Engineer: The target is an Rrf2 family transcriptional regulator from Verrucomicrobiaceae, possibly one domain of it: MLKIGKLAQQAIAAASYLAEQYDEDETRVSAREIADARDLPRPVVAKVLAQLSLHGITSGTTGPSGGYRLARPPENVSLHEIVAVFERPDVRPMCPFGPNWCGSGPPCPMHEAIARVSHDVERFLQKQNLGPFRGLRSSPARSEPADGKP

The starting minibinder is: GKSISAAALKRILREYRDEAEENGDEKSAFILSHYLMEFENADDDEEDVAEWLLAAFGLENGDEEEYEDFMENGGGFSEETAEKIAEAILEEIN

Analyst: All structures and binding effects here are predictions, as none of these binders has been made or tested.

Engineer: What does F30G do, in the binder's second helix?

Analyst: Predicted binding is greatly reduced. F30 rests against S53 and L54 on a target helix, and with glycine no reliable bound arrangement emerges. Losing the ring probably uncovers that patch, and glycine may also loosen the binder's helix. The starting design remains the reference.

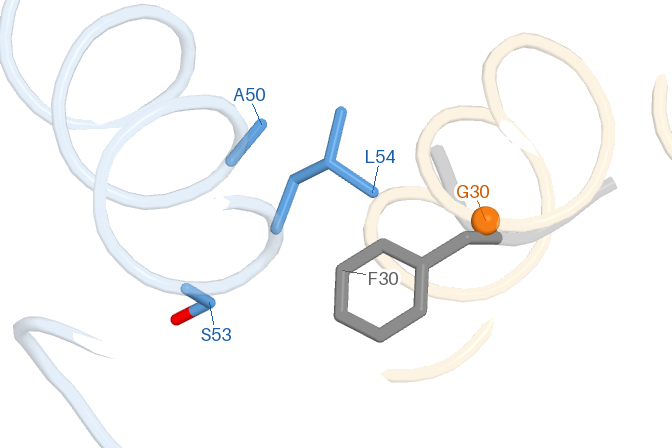
Binder edit F30G beside target A50, S53 and L54, with the old side chain gray, the new one orange and target residues blue. Each close-up shows one of several predicted models, with close polar atoms joined by dashes; the text follows the consensus of the predictions, so the two can differ.

Engineer: And D48E, in the third helix?

Analyst: That variant is expected to be a weaker binder. Either acid forms a salt bridge with target R42, but the backbone hydrogen bond from binder G74 to target Q51 disappears. The longer side chain may shift how the binder sits.

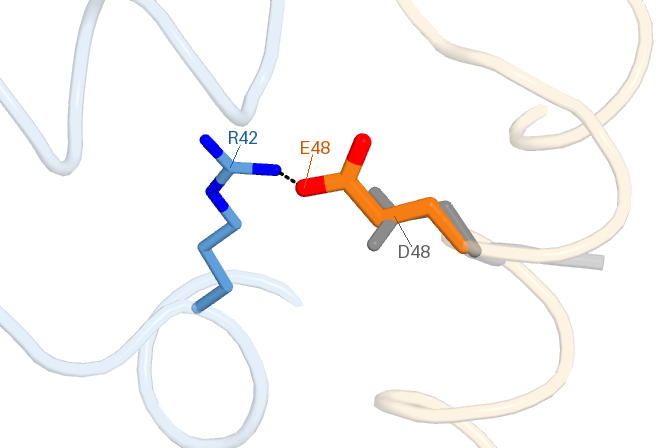
D48E with target R42.

Engineer: How does K27L+F70I fare?

Analyst: It is predicted to destabilize the complex severely. Binder K27 lies against target L54, while F70, in the fourth helix, has no lasting target contact. The variant's placement is too uncertain to read contacts from. Shrinking F70 could disturb the binder's own packing, but either edit may be responsible.

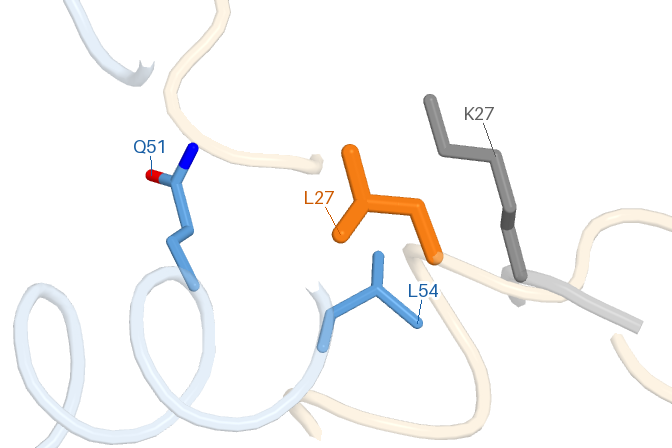
K27L near target Q51 and L54.

Engineer: What about F30E+A55K?

Analyst: The modelled interface deteriorates sharply, leaving no dependable binding position. Charges replace the binder's ring on target S53 and L54 and its methyl group on target P43. Burying a charge at either spot is probably costly, though their effects can't be separated.

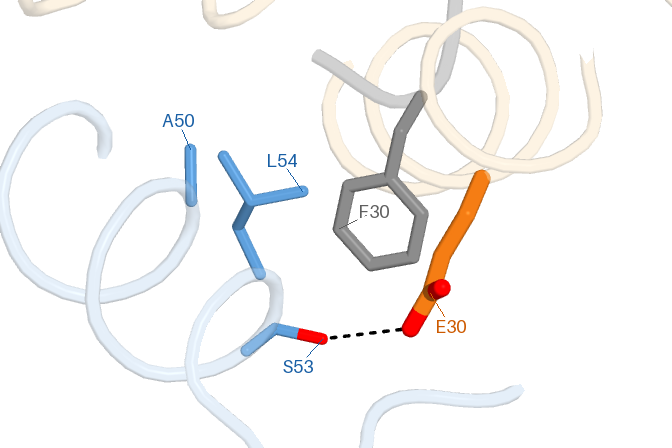
F30E beside target A50, S53 and L54.

Engineer: Suppose the edit is F30Q.

Analyst: This is expected to be a much weaker binder. Glutamine still reaches target L54 but leaves S53, and binder G74 loses its bond to target Q51. A flexible, polar side chain seems a poor substitute for a broad ring.

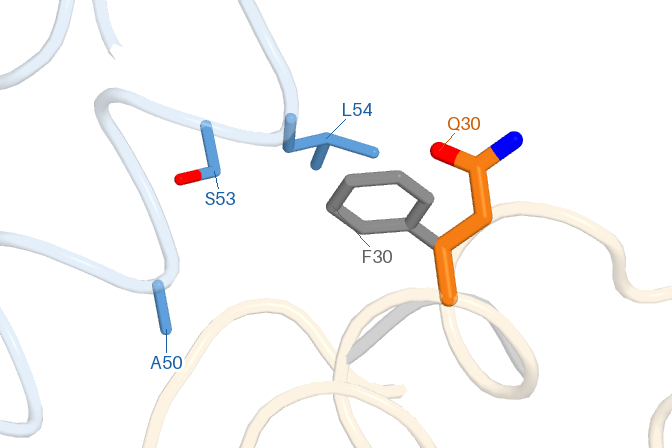
F30Q beside target A50, S53 and L54.

Engineer: What comes of M37A+E60R?

Analyst: Predicted binding is reduced. Binder M37 spreads across target G60, T61, T62 and Y68, whereas alanine only grazes T62. Binder position 60, in a loop, makes no persistent contact with either side chain. Binder D44 gains a salt bridge to target R42, while the G74 bond to Q51 goes. Lost methionine packing is the likeliest cause, though it isn't isolated.

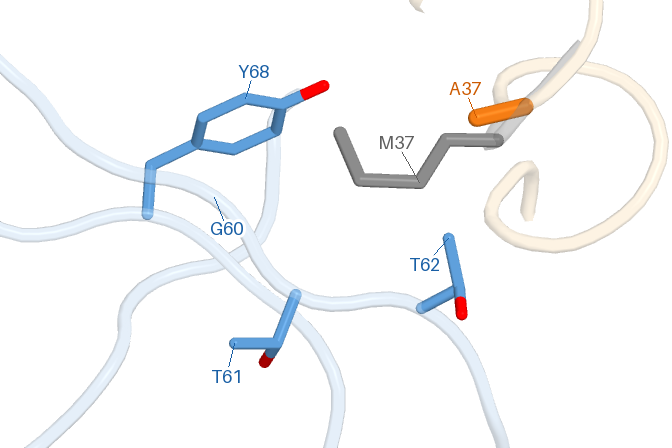
M37A with target G60, T61, T62 and Y68.

Engineer: And I31Y+D48E?

Analyst: The pair is predicted to destabilize the complex greatly, and no convincing bound arrangement remains. In the reference, binder I31 fits against target A50 and L54, and D48 pairs with target R42. D48E alone does less harm, which suggests that tyrosine adds to the damage, perhaps by crowding a tight spot.

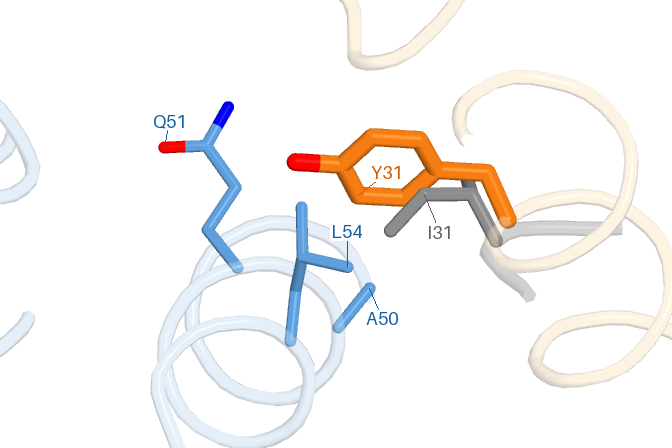
I31Y near target A50, Q51 and L54.

Engineer: What happens with E40T?

Analyst: The modelled interface deteriorates. Binder E40 leans on T62 in a target loop, and the shorter threonine merely brushes T62 and G63. Again D44 picks up target R42 and G74 lets go of target Q51. Reach may matter here, and threonine is also less suited to a helix.

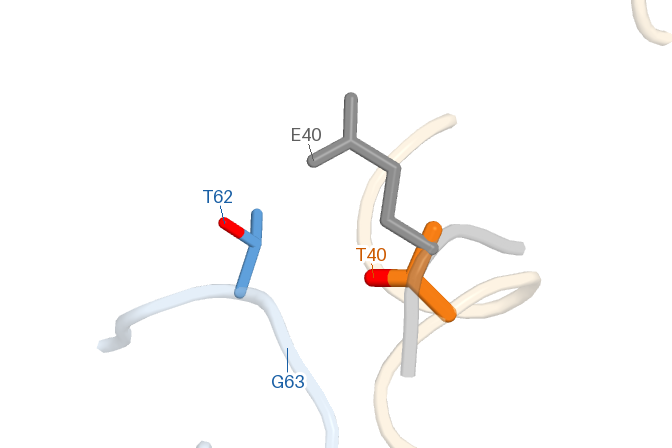
E40T with target T62 and G63.

Engineer: How about F30M?

Analyst: Predicted binding is reduced by a wide margin. Like glutamine, methionine keeps target L54 but misses S53, and the G74 bond to target Q51 is lost. Being hydrophobic is apparently not enough: the ring's flat, rigid shape seems to matter. Nothing so far is carried forward.

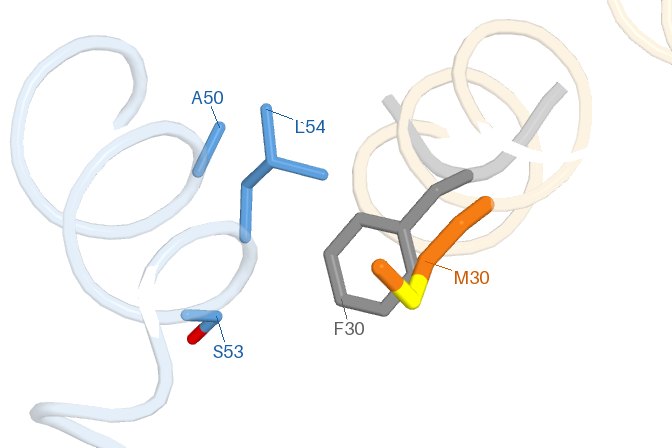
F30M beside target A50, S53 and L54.

Engineer: What does W52Y do, in the third helix?

Analyst: It is expected to make a stronger binder. Tyrosine covers the same target residues as tryptophan: R42, P43 and A46. Binder D43 now contacts target R32 and D44 forms a salt bridge with R42, although binder Y35 leaves target A46. The smaller ring may let the neighboring acidic loop settle closer. The D44 bridge also appears in poorer variants, so it is unlikely to be the whole explanation. This variant becomes the reference.

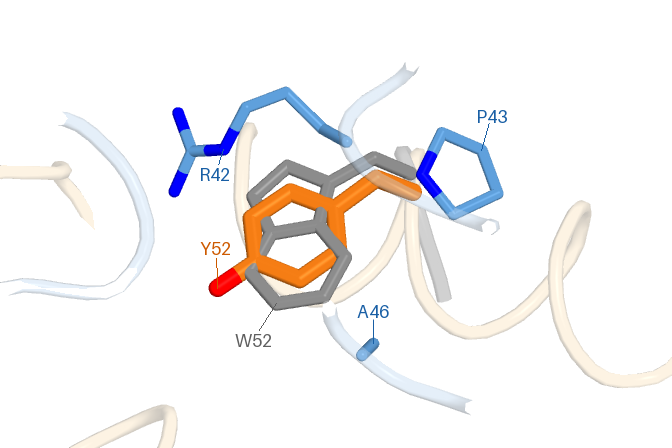
W52Y with target R42, P43 and A46.

Engineer: On that background, what about M37Y?

Analyst: It is predicted to destabilize the complex. Tyrosine hydrogen-bonds to the backbone of target T61 and G67 and still lies against T61, T62 and Y68, but gives up methionine's contact with G60. Flexible methionine may follow this surface better, and new hydrogen bonds need not repay the cost of displacing water.

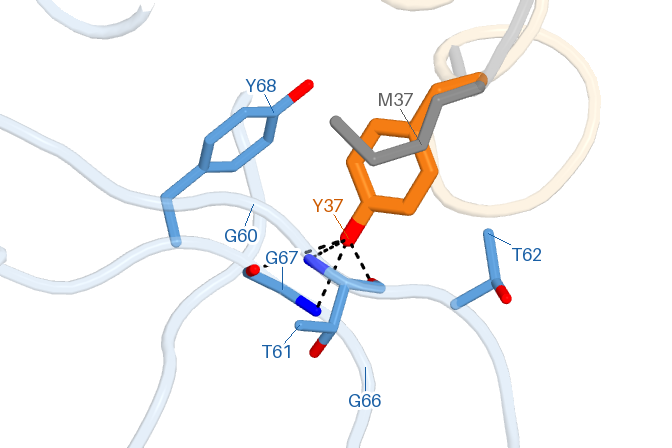
M37Y among target G60, T61, T62, G67 and Y68.

Engineer: And A42K+D48G?

Analyst: Predicted binding is essentially unchanged. Binder K42 reaches target P64, touching it and bonding to its backbone, where alanine had no stable contact. Binder H34, however, loses its hydrogen bond to the backbone of target A50. D48 no longer holds the target in this reference, so glycine removes no contact. Gain and loss may cancel, and the reference stays.

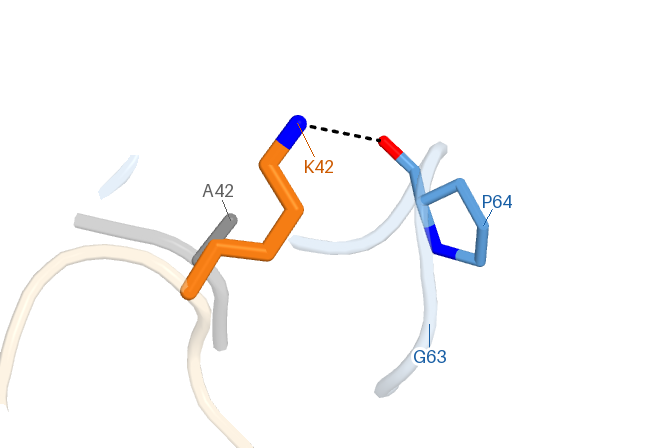
A42K near target G63 and P64.

Engineer: What is the result of I31L+G74W?

Analyst: The modelled interface improves. Binder L31 sits on target A50 and L54 just as isoleucine does. W74, in the fourth helix, gives up glycine's backbone bond to target Q51 and finds no lasting contact itself. Nearby, binder E72 now rests on target L7, and N73 hydrogen-bonds to target K47. Tryptophan may reposition that stretch, or leucine may suit its helix better, so neither gets sole credit. Both edits join W52Y in the reference.

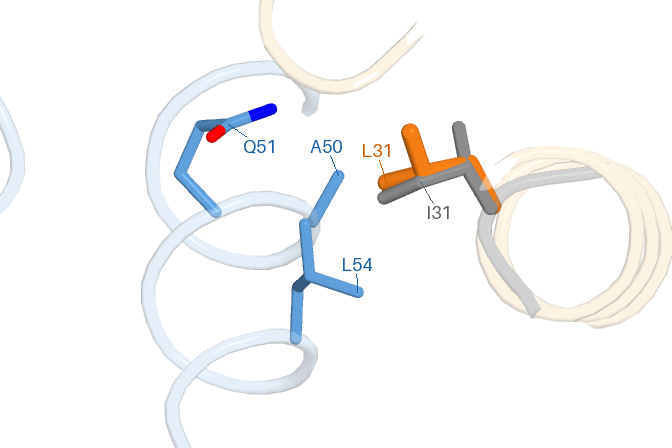
I31L with target A50, Q51 and L54.

Engineer: How does H34Y+E40S compare?

Analyst: A weaker binder is expected. Binder Y34 keeps histidine's packing on target L49, A50 and Y68 and adds S53, but loses the hydrogen bond to the A50 backbone. Binder S40 still touches target T62, while E72 leaves target L7. Histidine's compact ring may place its donor better, though shortening E40 could contribute too.

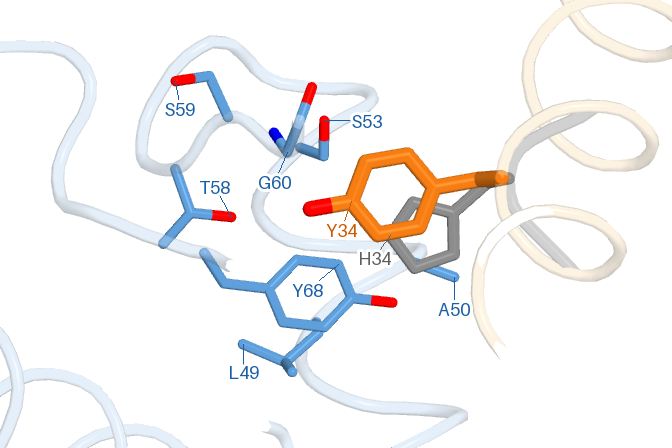
H34Y among target L49, A50, S53 and Y68.

Engineer: What about N41G+G75E?

Analyst: Predicted binding is sharply reduced. Binder N41 bonds to the backbone of target T61 and nestles against G67 and Y68, all of which glycine forfeits. In a binder loop, E75 keeps glycine's backbone bond to target Q51 and adds packing and a salt bridge with R88. Binder W74 meets target K47, but the E72 contact with L7 and the N73 bond to K47 vanish. Losing the asparagine anchor and rearranging this stretch could both outweigh the new bridge.

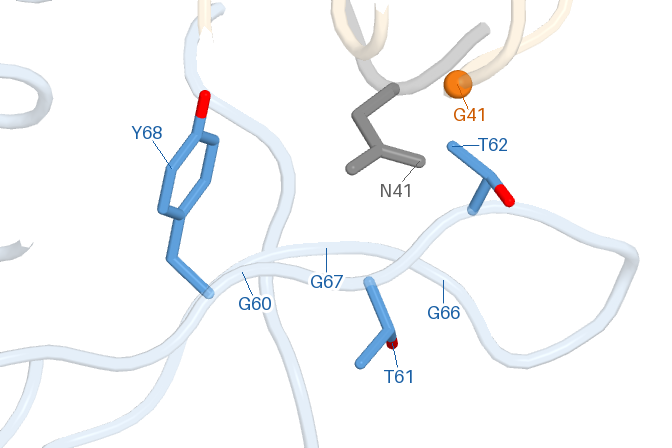
N41G near target T61, G67 and Y68.

Engineer: And H34R+N73E?

Analyst: This variant is predicted to destabilize the complex. Binder R34 touches target A50 and S53 but gives up L49, Y68 and the A50 backbone bond. Binder E73 loses asparagine's hydrogen bond to target K47 and forms no salt bridge despite its opposite charge. E72 also slips off target L7. Either edit could account for the decline, and neither is kept.

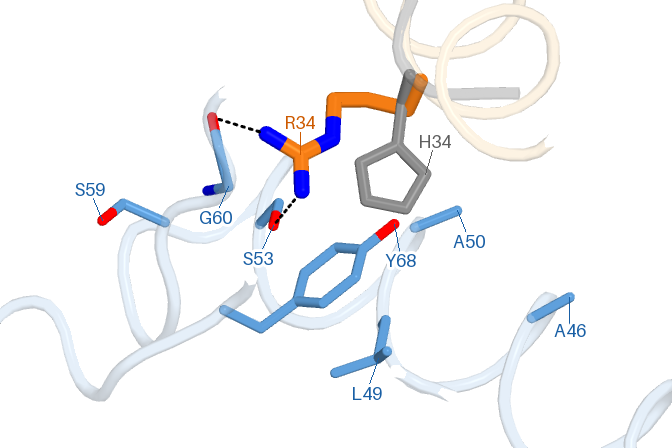
H34R among target L49, A50, S53 and Y68.

Engineer: Which design comes out best overall?

Analyst: The one carrying I31L+W52Y+G74W. It is expected to be a much stronger binder than the starting design, and its interface is modelled with confidence. Its sequence is: GKSISAAALKRILREYRDEAEENGDEKSAFLLSHYLMEFENADDDEEDVAEYLLAAFGLENGDEEEYEDFMENWGGFSEETAEKIAEAILEEIN

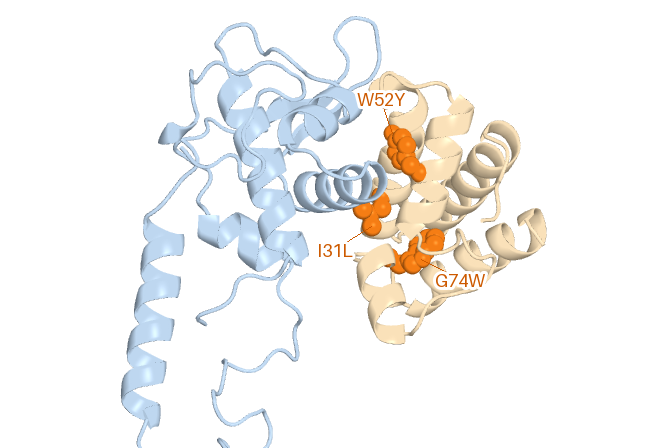
The final complex, with the target pale blue, the binder pale orange and side chains that differ from the start as orange spheres.

Engineer: What does this target want from a binder?

Analyst: The predictions favor close nonpolar packing from the binder's second helix onto target A50, S53 and L54, with phenylalanine at 30 and an aliphatic side chain such as leucine at 31. Histidine at 34 combines packing with a bond to the A50 backbone, though it is only ever replaced alongside another edit. Toward target G60 to T62 and Y68, they favor flexible methionine at 37, glutamate over threonine at 40, and asparagine at 41 to bond with the backbone.

In the binder's third helix, tyrosine is preferred to tryptophan at 52, where it covers target R42, P43 and A46 and, in the final model, hydrogen-bonds to R42. Small alanines at 55 and 56 sit on P43. Polar contacts ring this core: binder D44 with target R32 and R42, E68 and E72 with R88, N73 with K47, and the G75 backbone with Q51.

The predictions argue against replacing the F30 ring, putting tyrosine at 37 and, less certainly, adding bulk at 31 or stripping the side chains at 37 and 41. They give little reason to trade a well-fitted contact for an extra hydrogen bond or salt bridge.